Scientist: The target is a GNAT family N-acetyltransferase from Actinomycetes, with this sequence: MTNGDQNNDGHGSTVVDAPDHNRYEIHVDGQRAGFAAYIDADNQRIFHHTVVDDQYSGRGLAGELVTAALSRTRDAGKRIVPVCSYVAKFVEKHHEFDDVVDPVTPAALEIAGAENK

The starting design is a 92-residue minibinder: MLKERLRELIMQMLSYLLGMVFQDYLGESKEEFRRIVEELVRRFLENKNDAWQYIKELVKKFYGDEYDDNSILMKTTRAIFEYVKMKWAALQ

This is the structural model for those sequences.
Amino acid sequence: MTNGDQNNDGHGSTVVDAPDHNRYEIHVDGQRAGFAAYIDADNQRIFHHTVVDDQYSGRGLAGELVTAALSRTRDAGKRIVPVCSYVAKFVEKHHEFDDVVDPVTPAALEIAGAENK
Amino acid sequence: MLKERLRELIMQMLSYLLGMVFQDYLGESKEEFRRIVEELVRRFLENKNDAWQYIKELVKKFYGDEYDDNSILMKTTRAIFEYVKMKWAALQ
């Protein structure tokens, strides 16, 4: 056996950036199990919809997805607008993002409403 | 006639609000979701402050102690409710 890292996380899940679709996706065994959808406006990333397919529910995938999505958003120098409830609840409990969370405004809701039609 | 169409529009708007705020609970029962939407519509048309109190009760029911007025969830929920009120007023 060649020298390699034997670290096995056991999940089989990967969070991928899908900027052409304005979302972060979580994949399990090569299949998309969920996504966190956003719209960028200026330096803000407006998170308006978080979905994990029913067949994958209860496995912690939404938390893994949102953790990665918000971390990568902050690392890209963008601010978080938590329009969807999952992200709002998440940032309430995960204070490492407090300095980059913006309040939800009517402008953000107008943008999010246009995308959710 | 017109009254029924306006009721359908506010039902759609309030269903959208409930979906954005309570998305984790939408799949538990279609019948329960419909009852909540219908009750919210009734309260909204009768007394918008009562409709808001009902939404706060729902936040407490589904999310517990996170609903205080300074929480991000409650501020977001309030912003969406005020947005719905503004859109409704524009239809009057």

How does it sit?

Colleague: Every structure and outcome here is computed rather than measured, so real binding may differ. The binder's first helix lays M20 against the target's V83 and forms backbone hydrogen bonds with the target's S85. Along its fourth helix, I72, L73, T76, A79, I80 and Y83 cover a surface that includes the target's A88, V91, V104 and L109. The binder's E66 forms a salt bridge with target K93.

Scientist: The first candidate combines Y63L and L73R. How does it stack up against the starting design?

Colleague: Behind it in predicted binding, so neither replacement stays. In the third helix, L63 loses the tyrosine's contact with target K89. R73 gains a salt bridge to target E92, but puts positive charge beside that same lysine, where leucine rested. The binder shifts, and its M20 and V21 lose contacts. Repulsion may contribute, though the two replacements aren't separated.

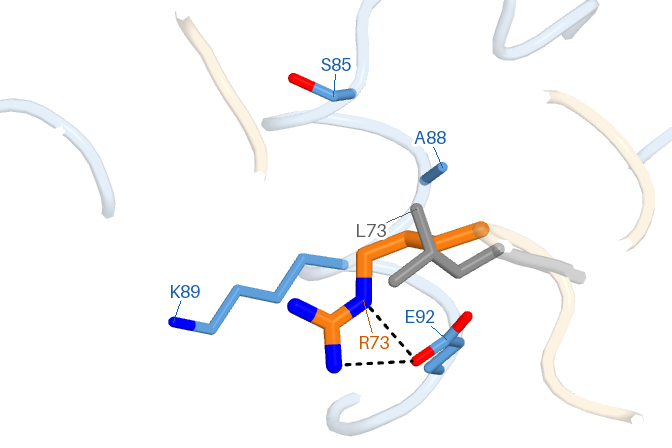
L73R near target S85, A88, K89 and E92, with the old side chain gray, the new one orange and target residues blue. These views use one predicted model apiece and draw its polar contacts as dashes; only those that persist from model to model count as bonds in the text.

Scientist: What does Y25A do to binding?

Colleague: It is predicted to strengthen binding, making this the best design so far. Neither the bulky tyrosine nor the small alanine at this first-helix position touches the target consistently, so the contacts don't explain the gain.

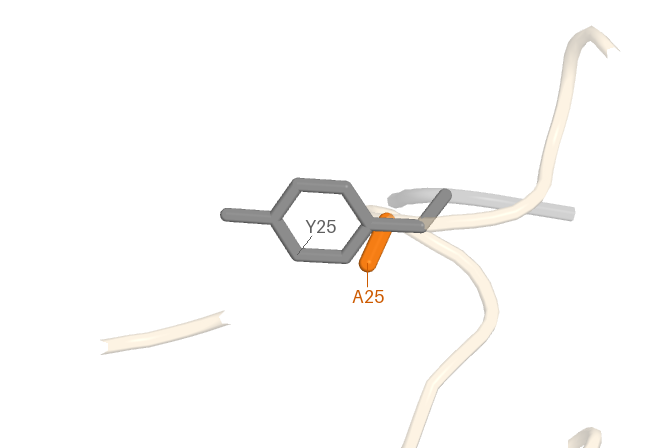
Y25A, with no target residue close enough to draw.

Scientist: Would adding Q12N make it bind better or worse?

Colleague: Neither; the prediction is about the same, and Q12 stays. The replacement shortens an amide side chain in the first helix, and neither version has a lasting contact with the target.

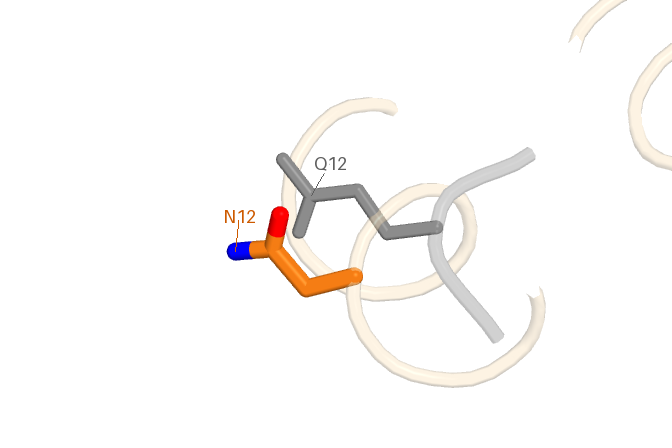
Q12N, with no target residue near enough to show.

Scientist: True or false: M13L with Q23P changes binding very little.

Colleague: True, as modelled, and neither is kept. Both sit in the first helix, where position 13 makes no stable contact either way. Q23 grazes the target's H49, T50, C84 and S85, while proline brushes only the serine. The binder's D24 also loses a salt bridge to target K89. Proline often disrupts helices, yet no clear cost appears here.

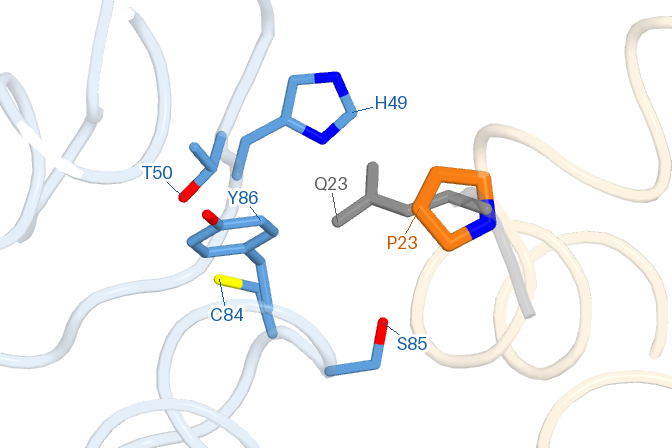
Q23P beside target H49, T50, C84, S85 and Y86.

Scientist: Does a candidate with G19S and A79V retain less affinity than the best design so far?

Colleague: No, it is expected to hold more, and both carry forward. In the first helix, serine supplies a hydrogen bond to target H49 where glycine made no contact. In the fourth, valine keeps alanine's contact with target V104 and reaches T105 beside it. The binder's Y16, D24 and E28 gain contacts too. Both replacements plausibly fill spare room, but neither can take sole credit.

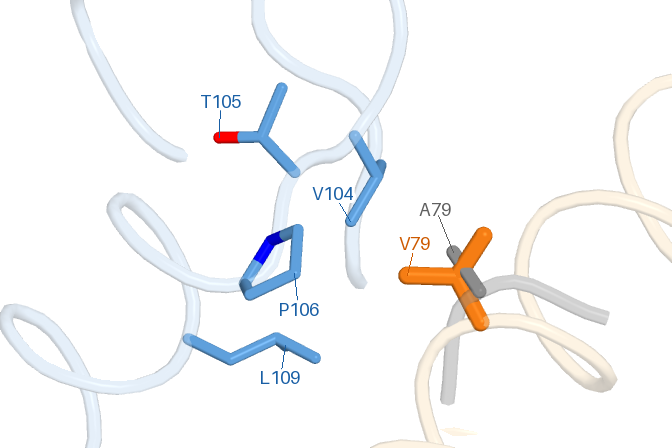
A79V with target V104, T105, P106 and L109.

Scientist: On this new background, how does Q12N stack up?

Colleague: Roughly level in computed binding, so it is left out. Position 12 still doesn't engage the target. The binder's Y16 picks up a contact with target A112, without evident benefit.

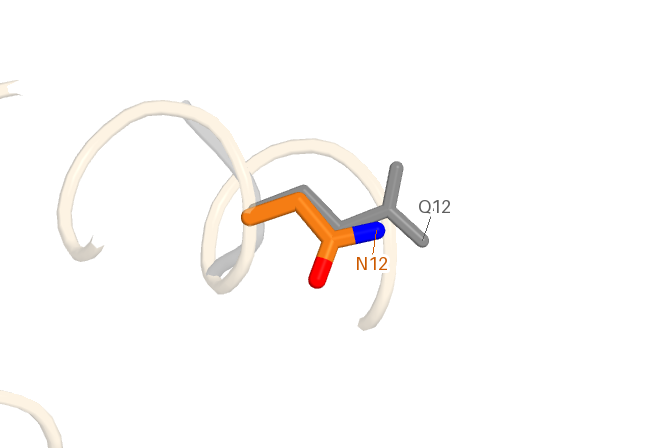
Q12N, with no target residue within drawing range.

Scientist: What does E28H do to binding?

Colleague: Nothing notable; predicted binding holds steady, and E28 remains. This loop glutamate touches target D54, with its negative charge close to that residue and neighbouring D53. Histidine removes the like-charge pairing, keeps the contact and hydrogen-bonds to the backbone of target D54. The level result suggests that the repulsion costs little.

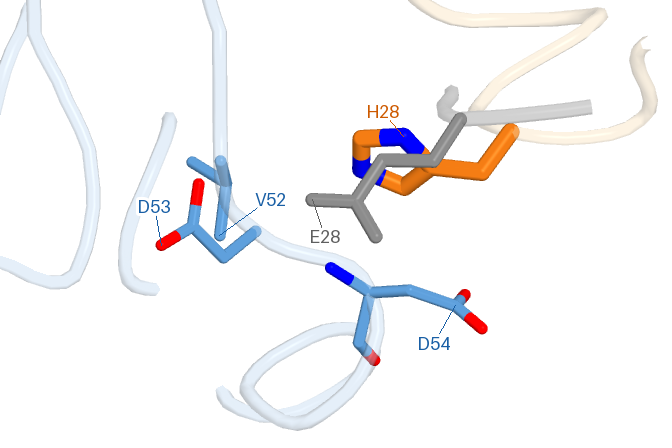
E28H next to target V52, D53 and D54.

Scientist: Would Y16H with D24R bind better or worse than the best design so far?

Colleague: Far worse, by prediction, so both first-helix replacements are dropped. Y16 touches the target's H49 and hydrogen-bonds to its N116 and A112 backbone; the smaller histidine only rests against N116. D24 hydrogen-bonds to the target's S85, touches its Y86 and pairs with its K89. Arginine trades all that for a salt bridge to target D53, and the binder's S19 loses its hydrogen bond. Reversing the charge near a lysine looks costly, though the smaller ring may matter too.

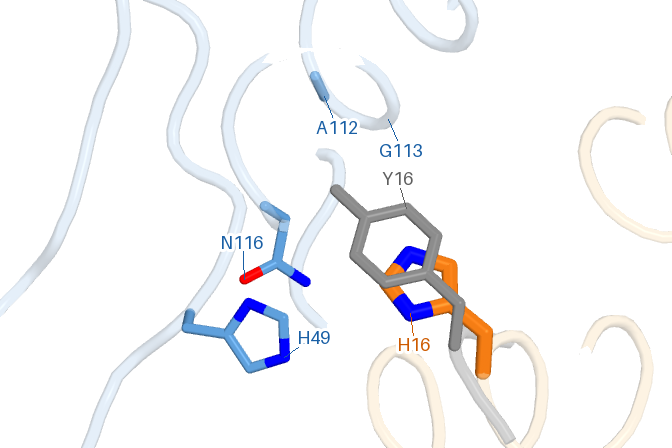
Y16H among target H49, A112, G113 and N116.

Scientist: True or false: Y67I with I80M changes binding very little.

Colleague: False; modelled binding deteriorates sharply, and neither stays. The binder's loop residue Y67 leans on target K89, a contact isoleucine lacks. In the fourth helix, M80 keeps the contact with target L109 and adds target V83. However, the binder's D24 loses its hydrogen bond and salt bridge. The losses around the lysine may outweigh the extra nonpolar contact.

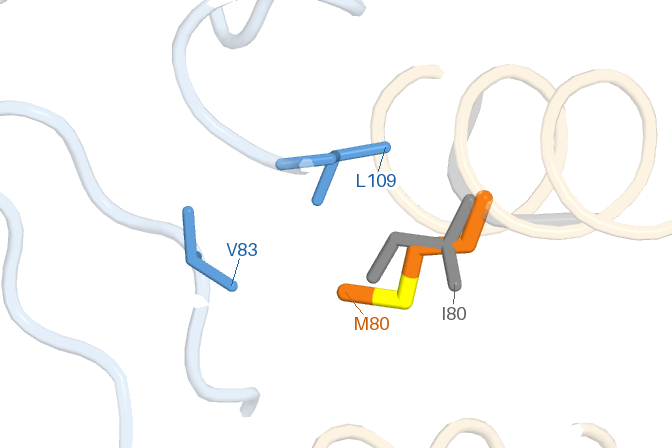
I80M with target V83 and L109.

Scientist: Does the candidate with Y16W and D24E retain less affinity?

Colleague: No, it is predicted to hold more, and becomes the best design so far. Tryptophan gives up tyrosine's hydrogen bonds and spreads its larger ring over the target's L109, A112 and G113. Glutamate keeps aspartate's interactions and, with its longer reach, adds a hydrogen bond to the backbone of target Y86. The binder's M20 also gains contact with target H48 and H49. Either replacement, or both, could be responsible.

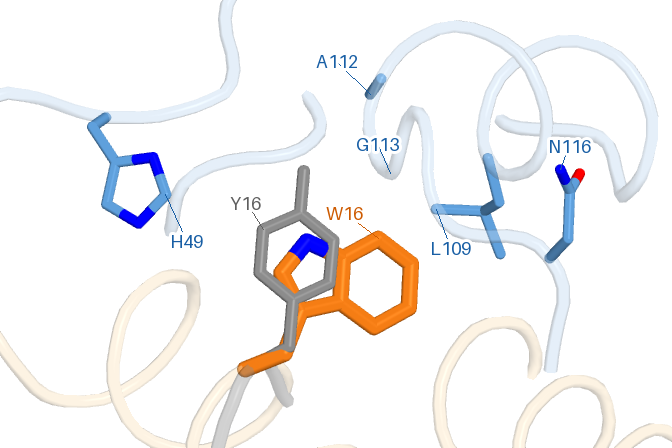
Y16W among target H49, L109, A112, G113 and N116.

Scientist: How does Y67Q with I72Y stack up against that design?

Colleague: Far behind in predicted binding, so it is set aside. Y67 now touches target K89 and hydrogen-bonds to target K93; glutamine does neither. In the fourth helix, Y72 still meets the target's V91 and E92 but loses its A88, perhaps because the ring fits less snugly than isoleucine. The binder's S19, M20 and E24 lose interactions as well.

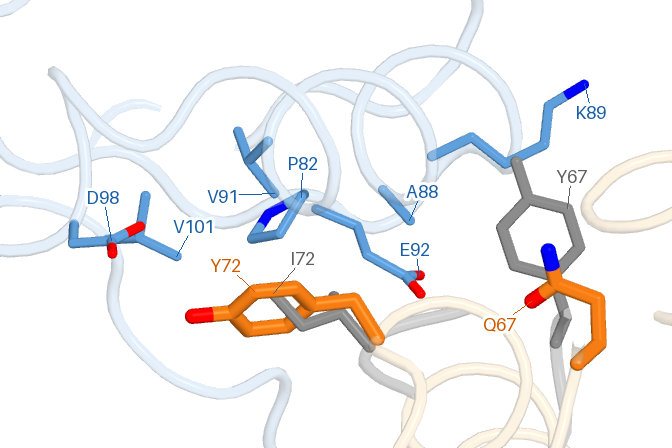
I72Y and Y67Q with target P82, A88, K89, V91, E92, D98 and V101.

Scientist: What do Y63F and I72K together do to binding?

Colleague: They are expected to weaken it greatly, and neither is kept. Phenylalanine still touches target K89 but lacks the hydroxyl that bonds to target S85. Lysine stays against the target's E92 while losing its nonpolar A88 and V91, a patch that probably suits isoleucine better than a charged chain. The binder's E66 also loses its salt bridge. Each replacement's share of the loss is unclear.

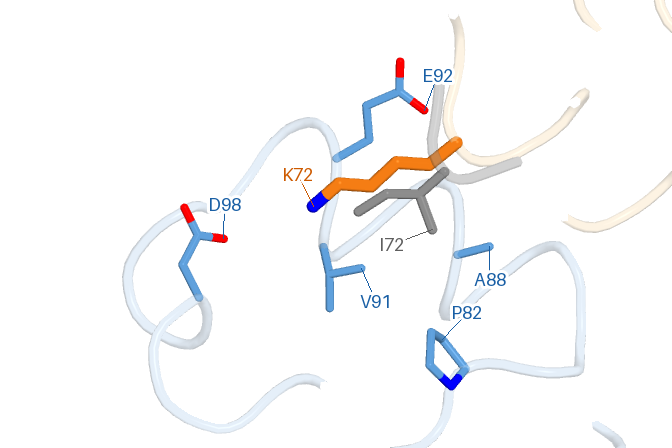
I72K near target P82, A88, V91, E92 and D98.

Scientist: Would L73I alone bind better or worse?

Colleague: Far worse in the prediction, so leucine stays. Both isomers touch target S85 and K89, so the local contacts don't explain it. Farther away, the binder's S19 and E28 lose hydrogen bonds to target H49 and D54. Isoleucine branches closer to the backbone, which might alter how the helices settle.

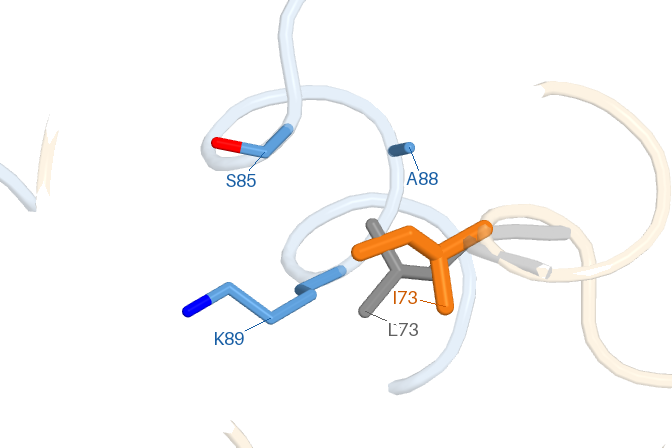
L73I beside target S85, A88 and K89.

Scientist: True or false: E28I with Y83F changes binding very little.

Colleague: False; computed binding falls steeply, and both are dropped. Isoleucine loses the loop's contact and hydrogen bonds with target D54. In the fourth helix, phenylalanine still covers the target's P106, L109 and E110, but cannot make tyrosine's hydrogen bond to that glutamate. The binder's S19 loses its bond too. Polar contacts may matter at either site.

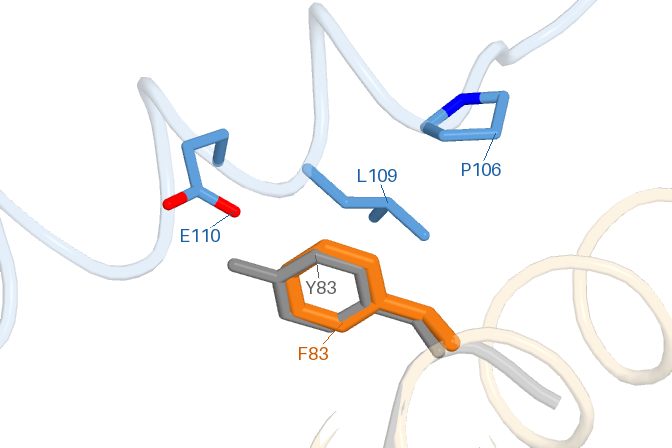
Y83F against target P106, L109 and E110.

Scientist: Does M20I with E66A retain less affinity than the best design so far?

Colleague: Yes, it is predicted to retain less, and isn't carried forward. Isoleucine keeps the target's V83 and S85 and adds its C84, but misses target H48 and H49, which the longer methionine reaches. Alanine removes the binder loop's salt bridge to target K93. Either loss could account for the decline.

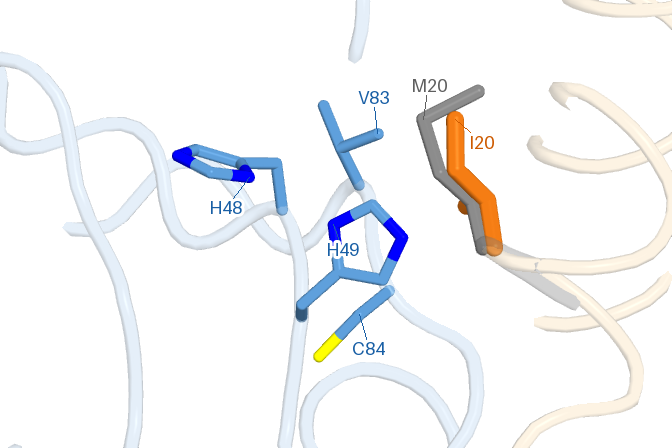
M20I with target H48, H49, V83 and C84.

Scientist: How does Q23H with Y83R stack up?

Colleague: Far behind in modelled binding, so neither stays. Histidine settles against target H49, which glutamine only skims. Arginine forms a salt bridge with target E110 but loses the ring's contact with target P106. Although the binder's V79 gains contacts, its W16 loses target G113, and its S19 and M20 lose interactions with target H49. Crowding at that histidine or removal of the aromatic ring might be responsible.

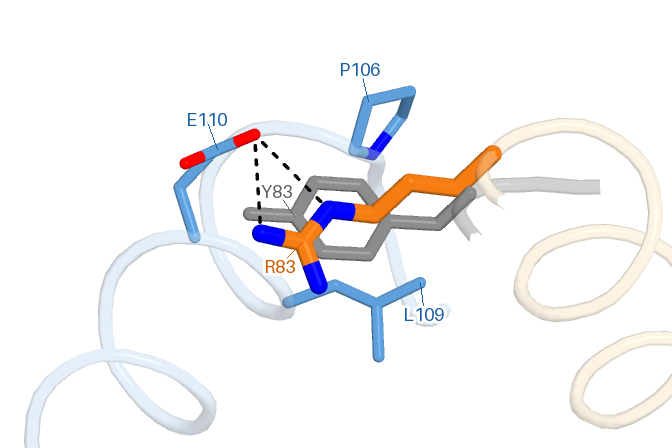
Y83R beside target P106, L109 and E110.

Scientist: Which design comes out best overall?

Colleague: The one carrying Y16W, G19S, D24E, Y25A and A79V. It is predicted to bind far better than the start, and its interface is modelled with confidence. Its sequence is: MLKERLRELIMQMLSWLLSMVFQEALGESKEEFRRIVEELVRRFLENKNDAWQYIKELVKKFYGDEYDDNSILMKTTRVIFEYVKMKWAALQ

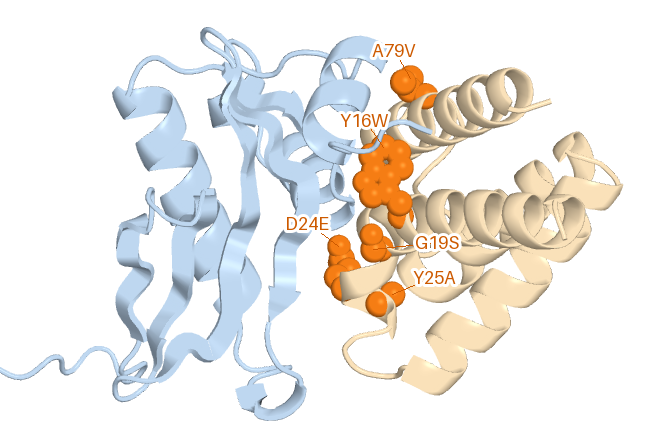
The whole final complex, with the target pale blue, the binder pale orange and side chains that differ from the start as orange spheres.

Scientist: So what does this target want from a binder?

Colleague: On the binder's first helix, the predictions favor a large aromatic at 16 against target L109, A112 and G113, a small hydrogen-bonding residue at 19 for target H49, methionine's reach at 20, and glutamate at 24 facing target S85 and K89. Alanine is favored over tyrosine at 25, for reasons the contacts don't reveal.

On the fourth helix, they favor nonpolar side chains of particular shapes: isoleucine at 72 and 80, leucine at 73 and valine at 79. Around these, the binder's Y63, Y67 and Y83 each offer a ring and a hydrogen bond, while its E66 and K87 pair with target K93 and E110.

The predictions discourage positive charge near target K89, swapping even to isoleucine at binder position 73, stripping those three tyrosines of their hydroxyls, and trading established contacts for a new salt bridge. The preferences at 25 and 73 rest on single replacements; the others come from paired changes or modelled contacts alone and are less certain.